Mutating an antibody against a bacterial DUF72 protein

Target, a bacterial DUF72 domain-containing protein: MLEDFLALIPDKMSCAFEFRSKSWFNKEILDLLRARGHSLCTADTDEKPAQEIISTAPWGYLRLRRSDYKEADLSQWLDRILAQNWERAFVFFKHEEEAKGPELARQFRELVDARAKSSN

Starting antibody Fv, numbered sequentially along each chain: VH: EVQLVQSGAEVKKPGASVKVSCEASGYTFTSQVINWVRQATGQGPEWMGWMVAKNGKTGYAQKFQGRVTLTGDTSISTAYMELSSLRSEDTAVYYCARKYPVMGTPLILAFGLWGRGTLVTVSS VL: DIVMTQSPSILSASVGDRVTITCRASQTIGDYLAWYQQKPAEAPKLLIYKADELHSGVPSRFSGSGSGTEFTLTISSLQPDDFGIYYCQQNFNDQKNFGQGTKVEIK

This is the structural model for those sequences.
């Protein structure tokens, strides 16, 4: 039972959860995560593209693992992240294909820096 | 320079409403969360709520639930805070604020940009 | 609500002094703690986020420490520009409560 498992996690530990089925995305489950500040992982893959971010904590955890991100897609993801009421966001890219992961991370950094500069 | 430009000081009677504006300049407004904080003289700040301009999503501090309404107009890059049923205790400086992204692992969203504040005085 | 209690309420100090301000949370908040400085008639200015990370442009004489329920802000050598009011803020949950403030004034 999820509630019993969550009770075993130390109070100082915040976890990101990824569920295999959308049936876990009901109010009761989300409220259990919210009560302890655990995040719901946003996973974006070729097989299961993410449709929206569901926020359950003051922080986000995103696995951006599509094979075909363009700059506009990364910019859109940054906009989605900035539109959450978060304090922090962990953002991970697919790195299995050499150079592609580091290139995406570099492009994302440039977008973040541009948003910070255009905000000043 | 990015700025949050707030409307001018207001004097209101108890029972009235006030609507404070916060215009963003120098950046794209629509993808940002705008927060509102007030501070009475000699007191600590009080967080009031947040609003996302793009979709109108809001969250309110429990103390202000039912009296505060946060809205935005993306065509003029302006956020609004409306507080109804004013009392003398609502006399305060009202700030809008937003977070900046700071690149790292994790990406940090920190309150680095504040408006200069709008004094609202509620007196009979 | 998470009650944030600062001590002392007023701290009298001289230029060059090492000063320490404490902040206690009524429940654990991890490292979701920010420190702000406020000058008269100005908005709060972010100093520290994540309990111990300096915000861009903040002098290195400022430092933060702590986690859970107990936090400190330290100024290693107080400068004239550092007199003002300091606030801690929890950002663990949606209430984002501030402490009542610590005024640092000239002795």

All structures and outcomes here were computational predictions, and none was checked by experiment.

1. Heavy-chain Y100I and light-chain N91Q together were predicted to strengthen binding, and this mutant became the template for further mutations. In CDR-H3, isoleucine rested against target Ser119 as tyrosine had. In CDR-L3, glutamine stayed against target Glu87 but lacked the asparagine's hydrogen bond to it. These contacts did not explain the gain, and neither mutation could be credited alone.

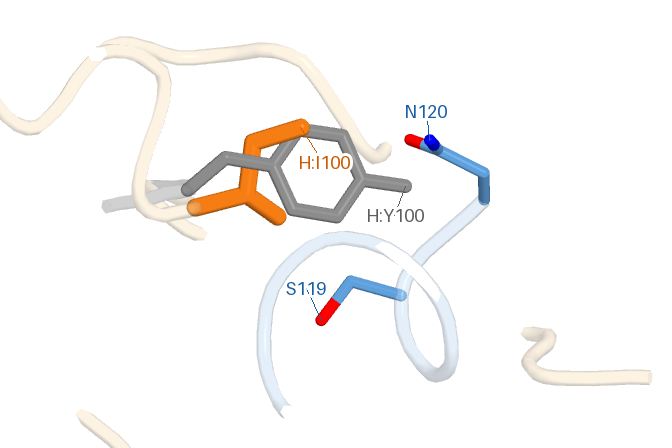
Heavy-chain Y100I beside target Ser119 and Asn120, with the old side chain in gray, the new one in orange and target residues in blue. These views use one predicted model apiece and draw its polar contacts as dashes; only those that persist from model to model count as bonds in the text.

2. Heavy-chain L109Q, in CDR-H3, was predicted to weaken binding and was dropped. Leucine had packed against target Trp86 and Glu87. Glutamine kept the backbone hydrogen bond with Glu87, but traded the packing for contact with Leu82 and a hydrogen bond to the Trp86 backbone. That bond may not have repaid the cost of burying a polar amide.

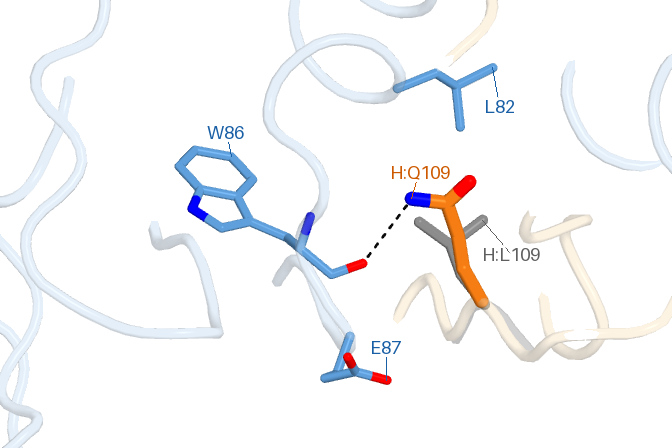
Heavy-chain L109Q with target Leu82, Trp86 and Glu87.

3. Heavy-chain R98N left predicted binding about the same, so the template kept arginine. At the base of CDR-H3, arginine had hydrogen-bonded to target Ser119, whereas asparagine found no lasting partner. This bond to the target's tail apparently counted for little.

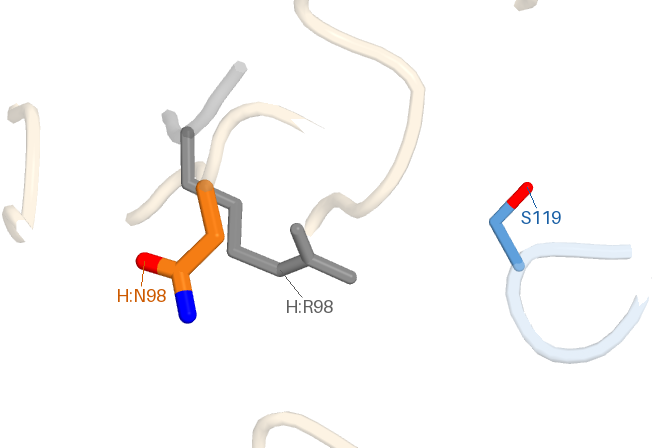
Heavy-chain R98N with target Ser119.

4. Heavy-chain L107R was predicted to weaken binding greatly and was discarded. This CDR-H3 leucine had lain against target Ala89 and Val112, with a backbone-to-backbone hydrogen bond to Ala89. Arginine only grazed Glu87, Arg88 and Ala89. The antibody shifted, and heavy-chain Ile108 and light-chain Asp31 lost interactions with target Arg88. A long, charged side chain probably could not settle into the nonpolar patch between strand and helix.

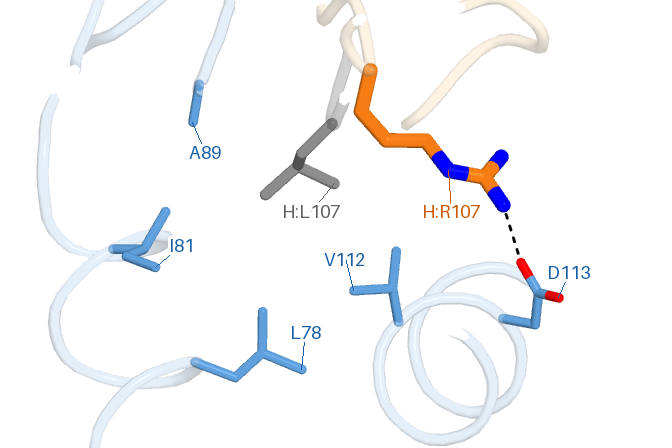
Heavy-chain L107R with target Leu78, Ile81, Ala89, Val112 and Asp113.

5. With light-chain D94Y, binding was predicted to strengthen, and the mutation joined the template. The CDR-L3 aspartate had hydrogen-bonded to target Asn85. Tyrosine spread across Ala57, Pro58 and Asn85 and bonded to the Ala57 backbone. Nearby, the backbones of light-chain Gln91 and Phe92 replaced that of light-chain Asp31 in bonding to target Arg88. The gain could have come from the ring, this rearrangement or the removal of a negative charge.

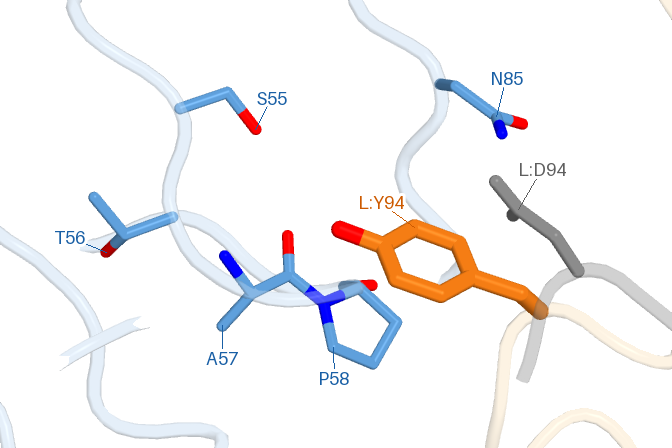
Light-chain D94Y with target Ser55 through Pro58 and Asn85.

6. Combining heavy-chain P101I and M103S made little difference to predicted binding, and neither was kept. In CDR-H3, isoleucine retained the proline's contacts with target Leu82, Val112 and Arg115, lost Leu78, and reached Ala116 and Asn120. Serine gave up the methionine's packing against target Arg109 and Val112. The antibody moved, bringing heavy-chain Val2 and Tyr27 onto the target's tail, so gains and losses may have cancelled.

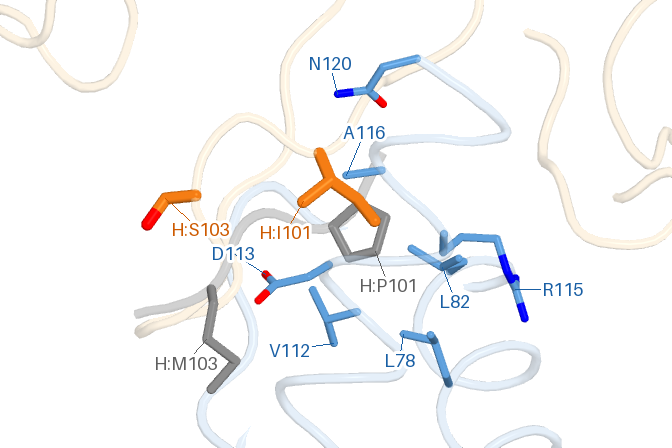
Heavy-chain P101I and M103S with target residues including Leu78, Leu82, Val112, Arg115, Ala116 and Asn120.

7. Weaker binding was predicted for heavy-chain I108Y, which was set aside. Both isoleucine and tyrosine at this CDR-H3 position merely brushed target Glu87 and Arg88, so the contacts offered no explanation. The larger ring may have fitted less well among the antibody's own loops.

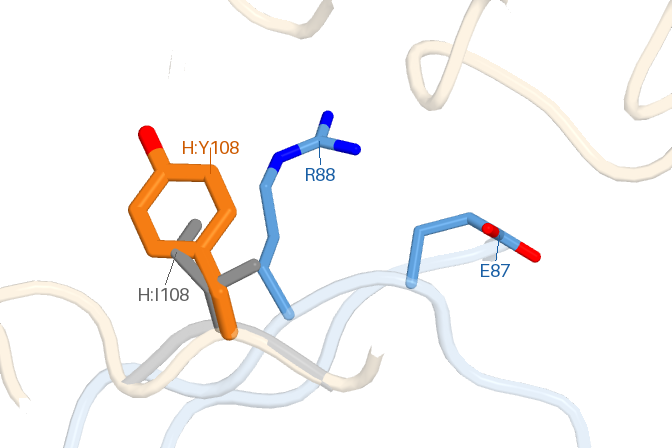
Heavy-chain I108Y with target Glu87 and Arg88.

8. The mutant carrying heavy-chain Q32L and L109M was predicted to bind about as well as the template, which stayed unchanged. In CDR-H1, position 32 lost its faint contact with target Leu82. At 109, methionine kept the leucine's interactions with target Trp86 and Glu87 but exchanged Ile81 for Leu82 and Arg88. This mutant alone could not show whether the mutations were each neutral or offset one another.

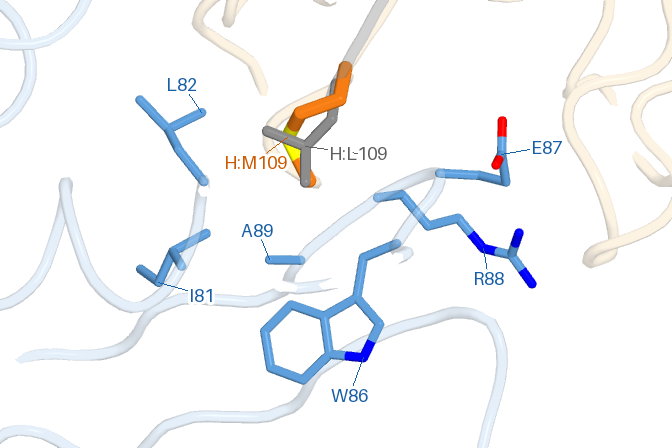
Heavy-chain L109M with target Ile81, Leu82 and Trp86 through Ala89.

9. Light-chain Y94S was predicted to leave binding essentially unchanged, and tyrosine stayed. Serine lost the hydrogen bond to target Ala57 and only skimmed Pro58, Asn85 and Glu87. Since the ring seemed dispensable, the earlier gain from D94Y may have owed more to removing an aspartate near the negatively charged target Glu87.

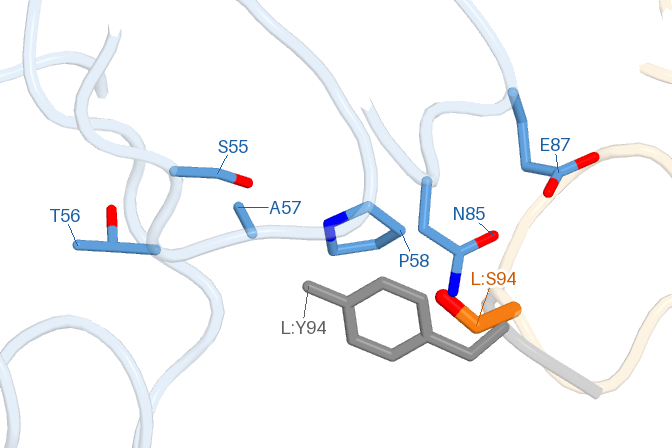
Light-chain Y94S with target Ser55 through Pro58, Asn85 and Glu87.

10. Heavy-chain K99N sharply weakened predicted binding and was rejected. The CDR-H3 lysine had formed a salt bridge with target Glu87 and a hydrogen bond to the Trp86 backbone. Asparagine, shorter and uncharged, hardly reached Asn85 and Trp86. Both the length and the positive charge of lysine probably suited this acidic stretch of loop.

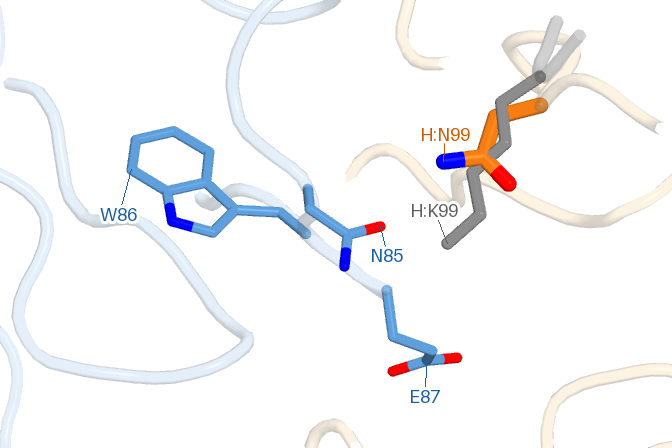
Heavy-chain K99N with target Asn85, Trp86 and Glu87.

11. No appreciable change in binding was predicted for light-chain Y32F, so it was not adopted. Either CDR-L1 ring lay against target Arg88, as aromatic rings often do with arginine. The tyrosine hydroxyl appeared to add little.

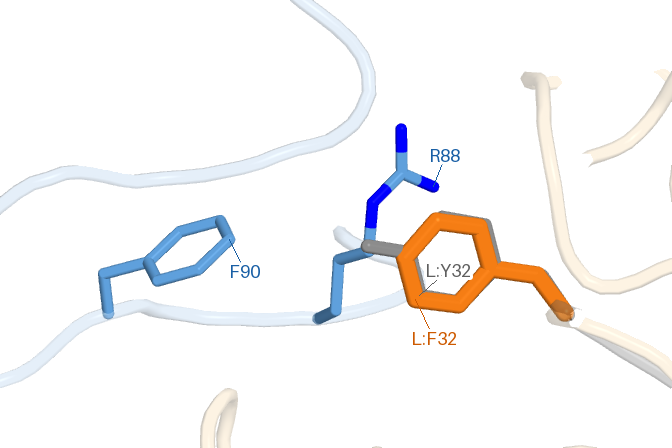
Light-chain Y32F with target Arg88 and Phe90.

12. Heavy-chain I100Q was predicted to weaken binding, and isoleucine remained. It had packed against target Ala116 and Ser119. Glutamine stayed against Ser119 and hydrogen-bonded to its backbone and to Asn120, but left Ala116, while heavy-chain Pro101 lost target Leu78. Bonds to a probably mobile tail, made in competition with water, seemed a poor trade for nonpolar packing on the helices.

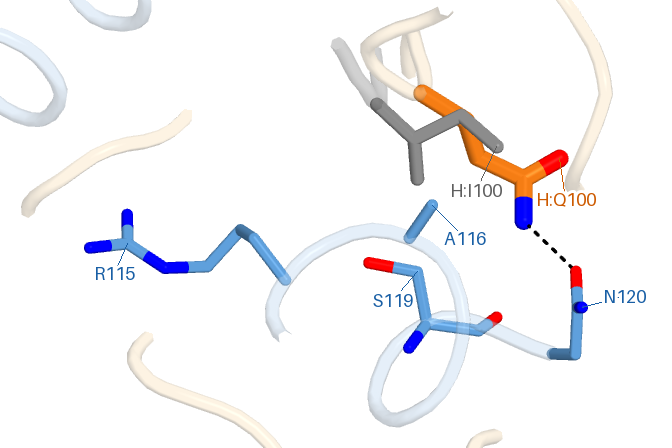
Heavy-chain I100Q with target Arg115, Ala116, Ser119 and Asn120.

13. On its own, heavy-chain L109M was predicted to weaken binding and was not kept. Methionine preserved the backbone bond with target Glu87 and the contact with Trp86, but its other packing moved from Ile81 and Glu87 to Leu82 and Arg88. Heavy-chain Pro101 and Met103 also lost target Leu78 and Val112, respectively. Branched leucine may have seated the loop better than either methionine or glutamine, and heavy-chain Q32L may have compensated in mutant 8.

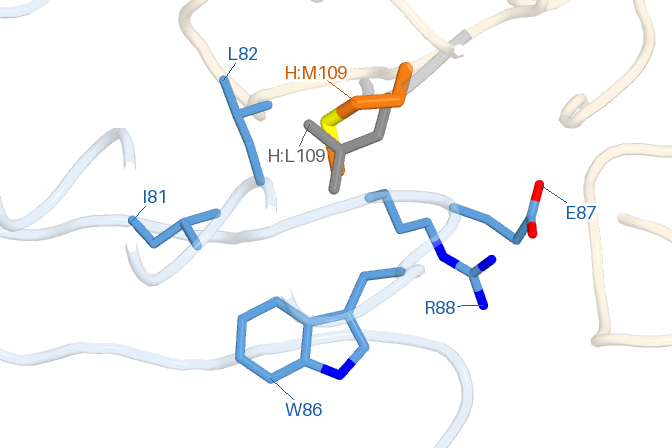
Heavy-chain L109M with target Ile81, Leu82, Trp86, Glu87 and Arg88.

14. Predicted binding weakened with heavy-chain I108V, leaving the template as it was. Valine packed against target Arg88, which isoleucine had only brushed, so the contacts did not account for the loss. With both a larger and a smaller replacement faring worse, isoleucine's role may have been to support the shape of CDR-H3.

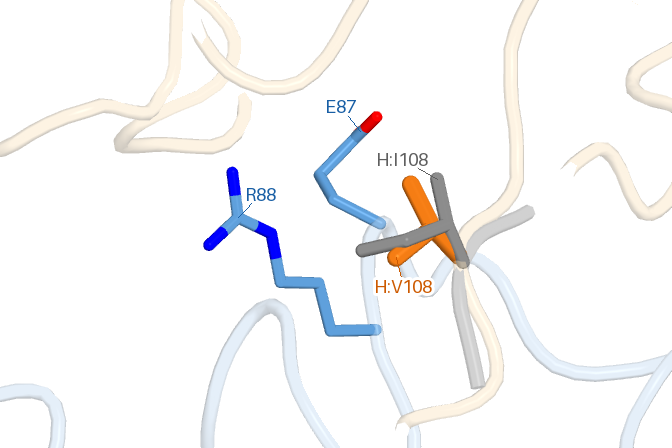
Heavy-chain I108V with target Glu87 and Arg88.

15. Light-chain F92Y and N93D together were predicted to have little effect on binding and were left out. In CDR-L3, position 92 kept its hydrogen bond to target Arg88 through the backbone, and position 93 remained at the fringe of target Pro58 and Glu87. A new contact between light-chain Thr28 and target Lys12 brought no evident benefit.

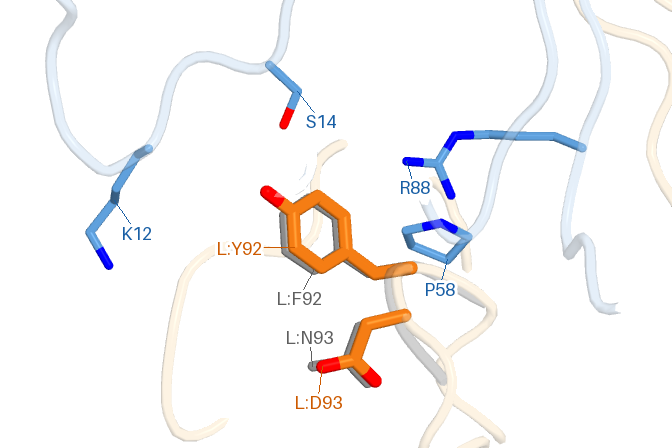
Light-chain F92Y and N93D with target Lys12, Ser14, Pro58 and Arg88.

16. Heavy-chain V33A was predicted to strengthen binding and entered the template. The CDR-H1 valine had touched target Ala83 and Gln84. Alanine stayed against Ala83 and formed a backbone-to-backbone hydrogen bond with Leu82. Heavy-chain Gln32 now bonded to target Asp79 and packed against Leu82, while heavy-chain Trp50 reached target Gln84. The smaller side chain probably let the loop sit closer to the end of the helix.

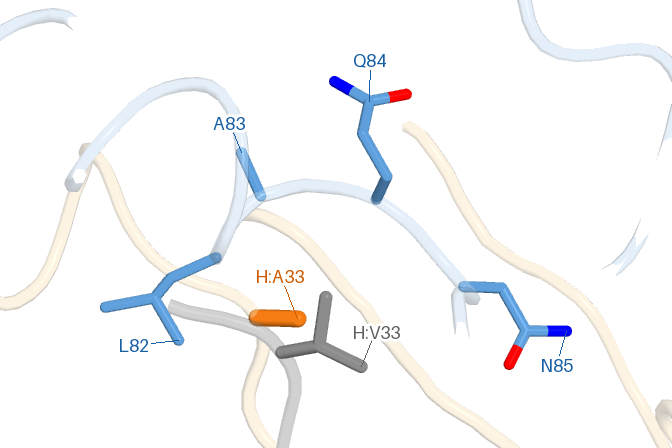
Heavy-chain V33A with target Leu82, Ala83, Gln84 and Asn85.

The best design was mutant 16, carrying heavy-chain V33A and Y100I with light-chain N91Q and D94Y. It was predicted to bind far more strongly than the starting antibody, through a confidently modelled interface.

Final sequence: VH: EVQLVQSGAEVKKPGASVKVSCEASGYTFTSQAINWVRQATGQGPEWMGWMVAKNGKTGYAQKFQGRVTLTGDTSISTAYMELSSLRSEDTAVYYCARKIPVMGTPLILAFGLWGRGTLVTVSS VL: DIVMTQSPSILSASVGDRVTITCRASQTIGDYLAWYQQKPAEAPKLLIYKADELHSGVPSRFSGSGSGTEFTLTISSLQPDDFGIYYCQQQFNYQKNFGQGTKVEIK

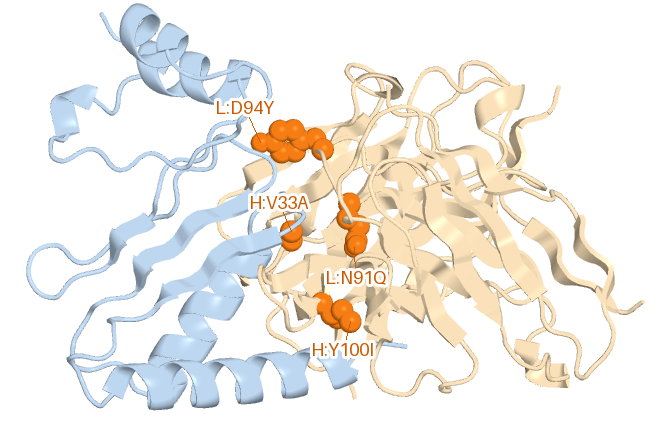
The final complex, with the target in pale blue, the antibody in pale orange and the mutated side chains as orange spheres.

Overall, the predictions favored a binder that gripped target Trp86 through Ala89 and covered the neighboring helices. The clearest needs were a long, positive side chain at heavy-chain 99, where lysine paired with target Glu87, and a nonpolar one at heavy-chain 107, where leucine finally lay against target Phe108 and Val112. Leucine was also preferred at heavy-chain 109, and both leucines bonded to the target's backbone. Around this core, the heavy chain did best with a small residue at 33 and isoleucine at 100 and 108. On the light chain, tyrosine or serine served at 94, and either aromatic ring tried at 32 could meet target Arg88.

The changes to avoid, by these predictions, were a short, neutral replacement for heavy-chain Lys99, a charge at heavy-chain 107, glutamine at heavy-chain 100 or 109, methionine alone at 109, a resized heavy-chain Ile108 and aspartate at light-chain 94. Extra hydrogen bonds to the target's tail were not, by themselves, a reason to expect stronger binding.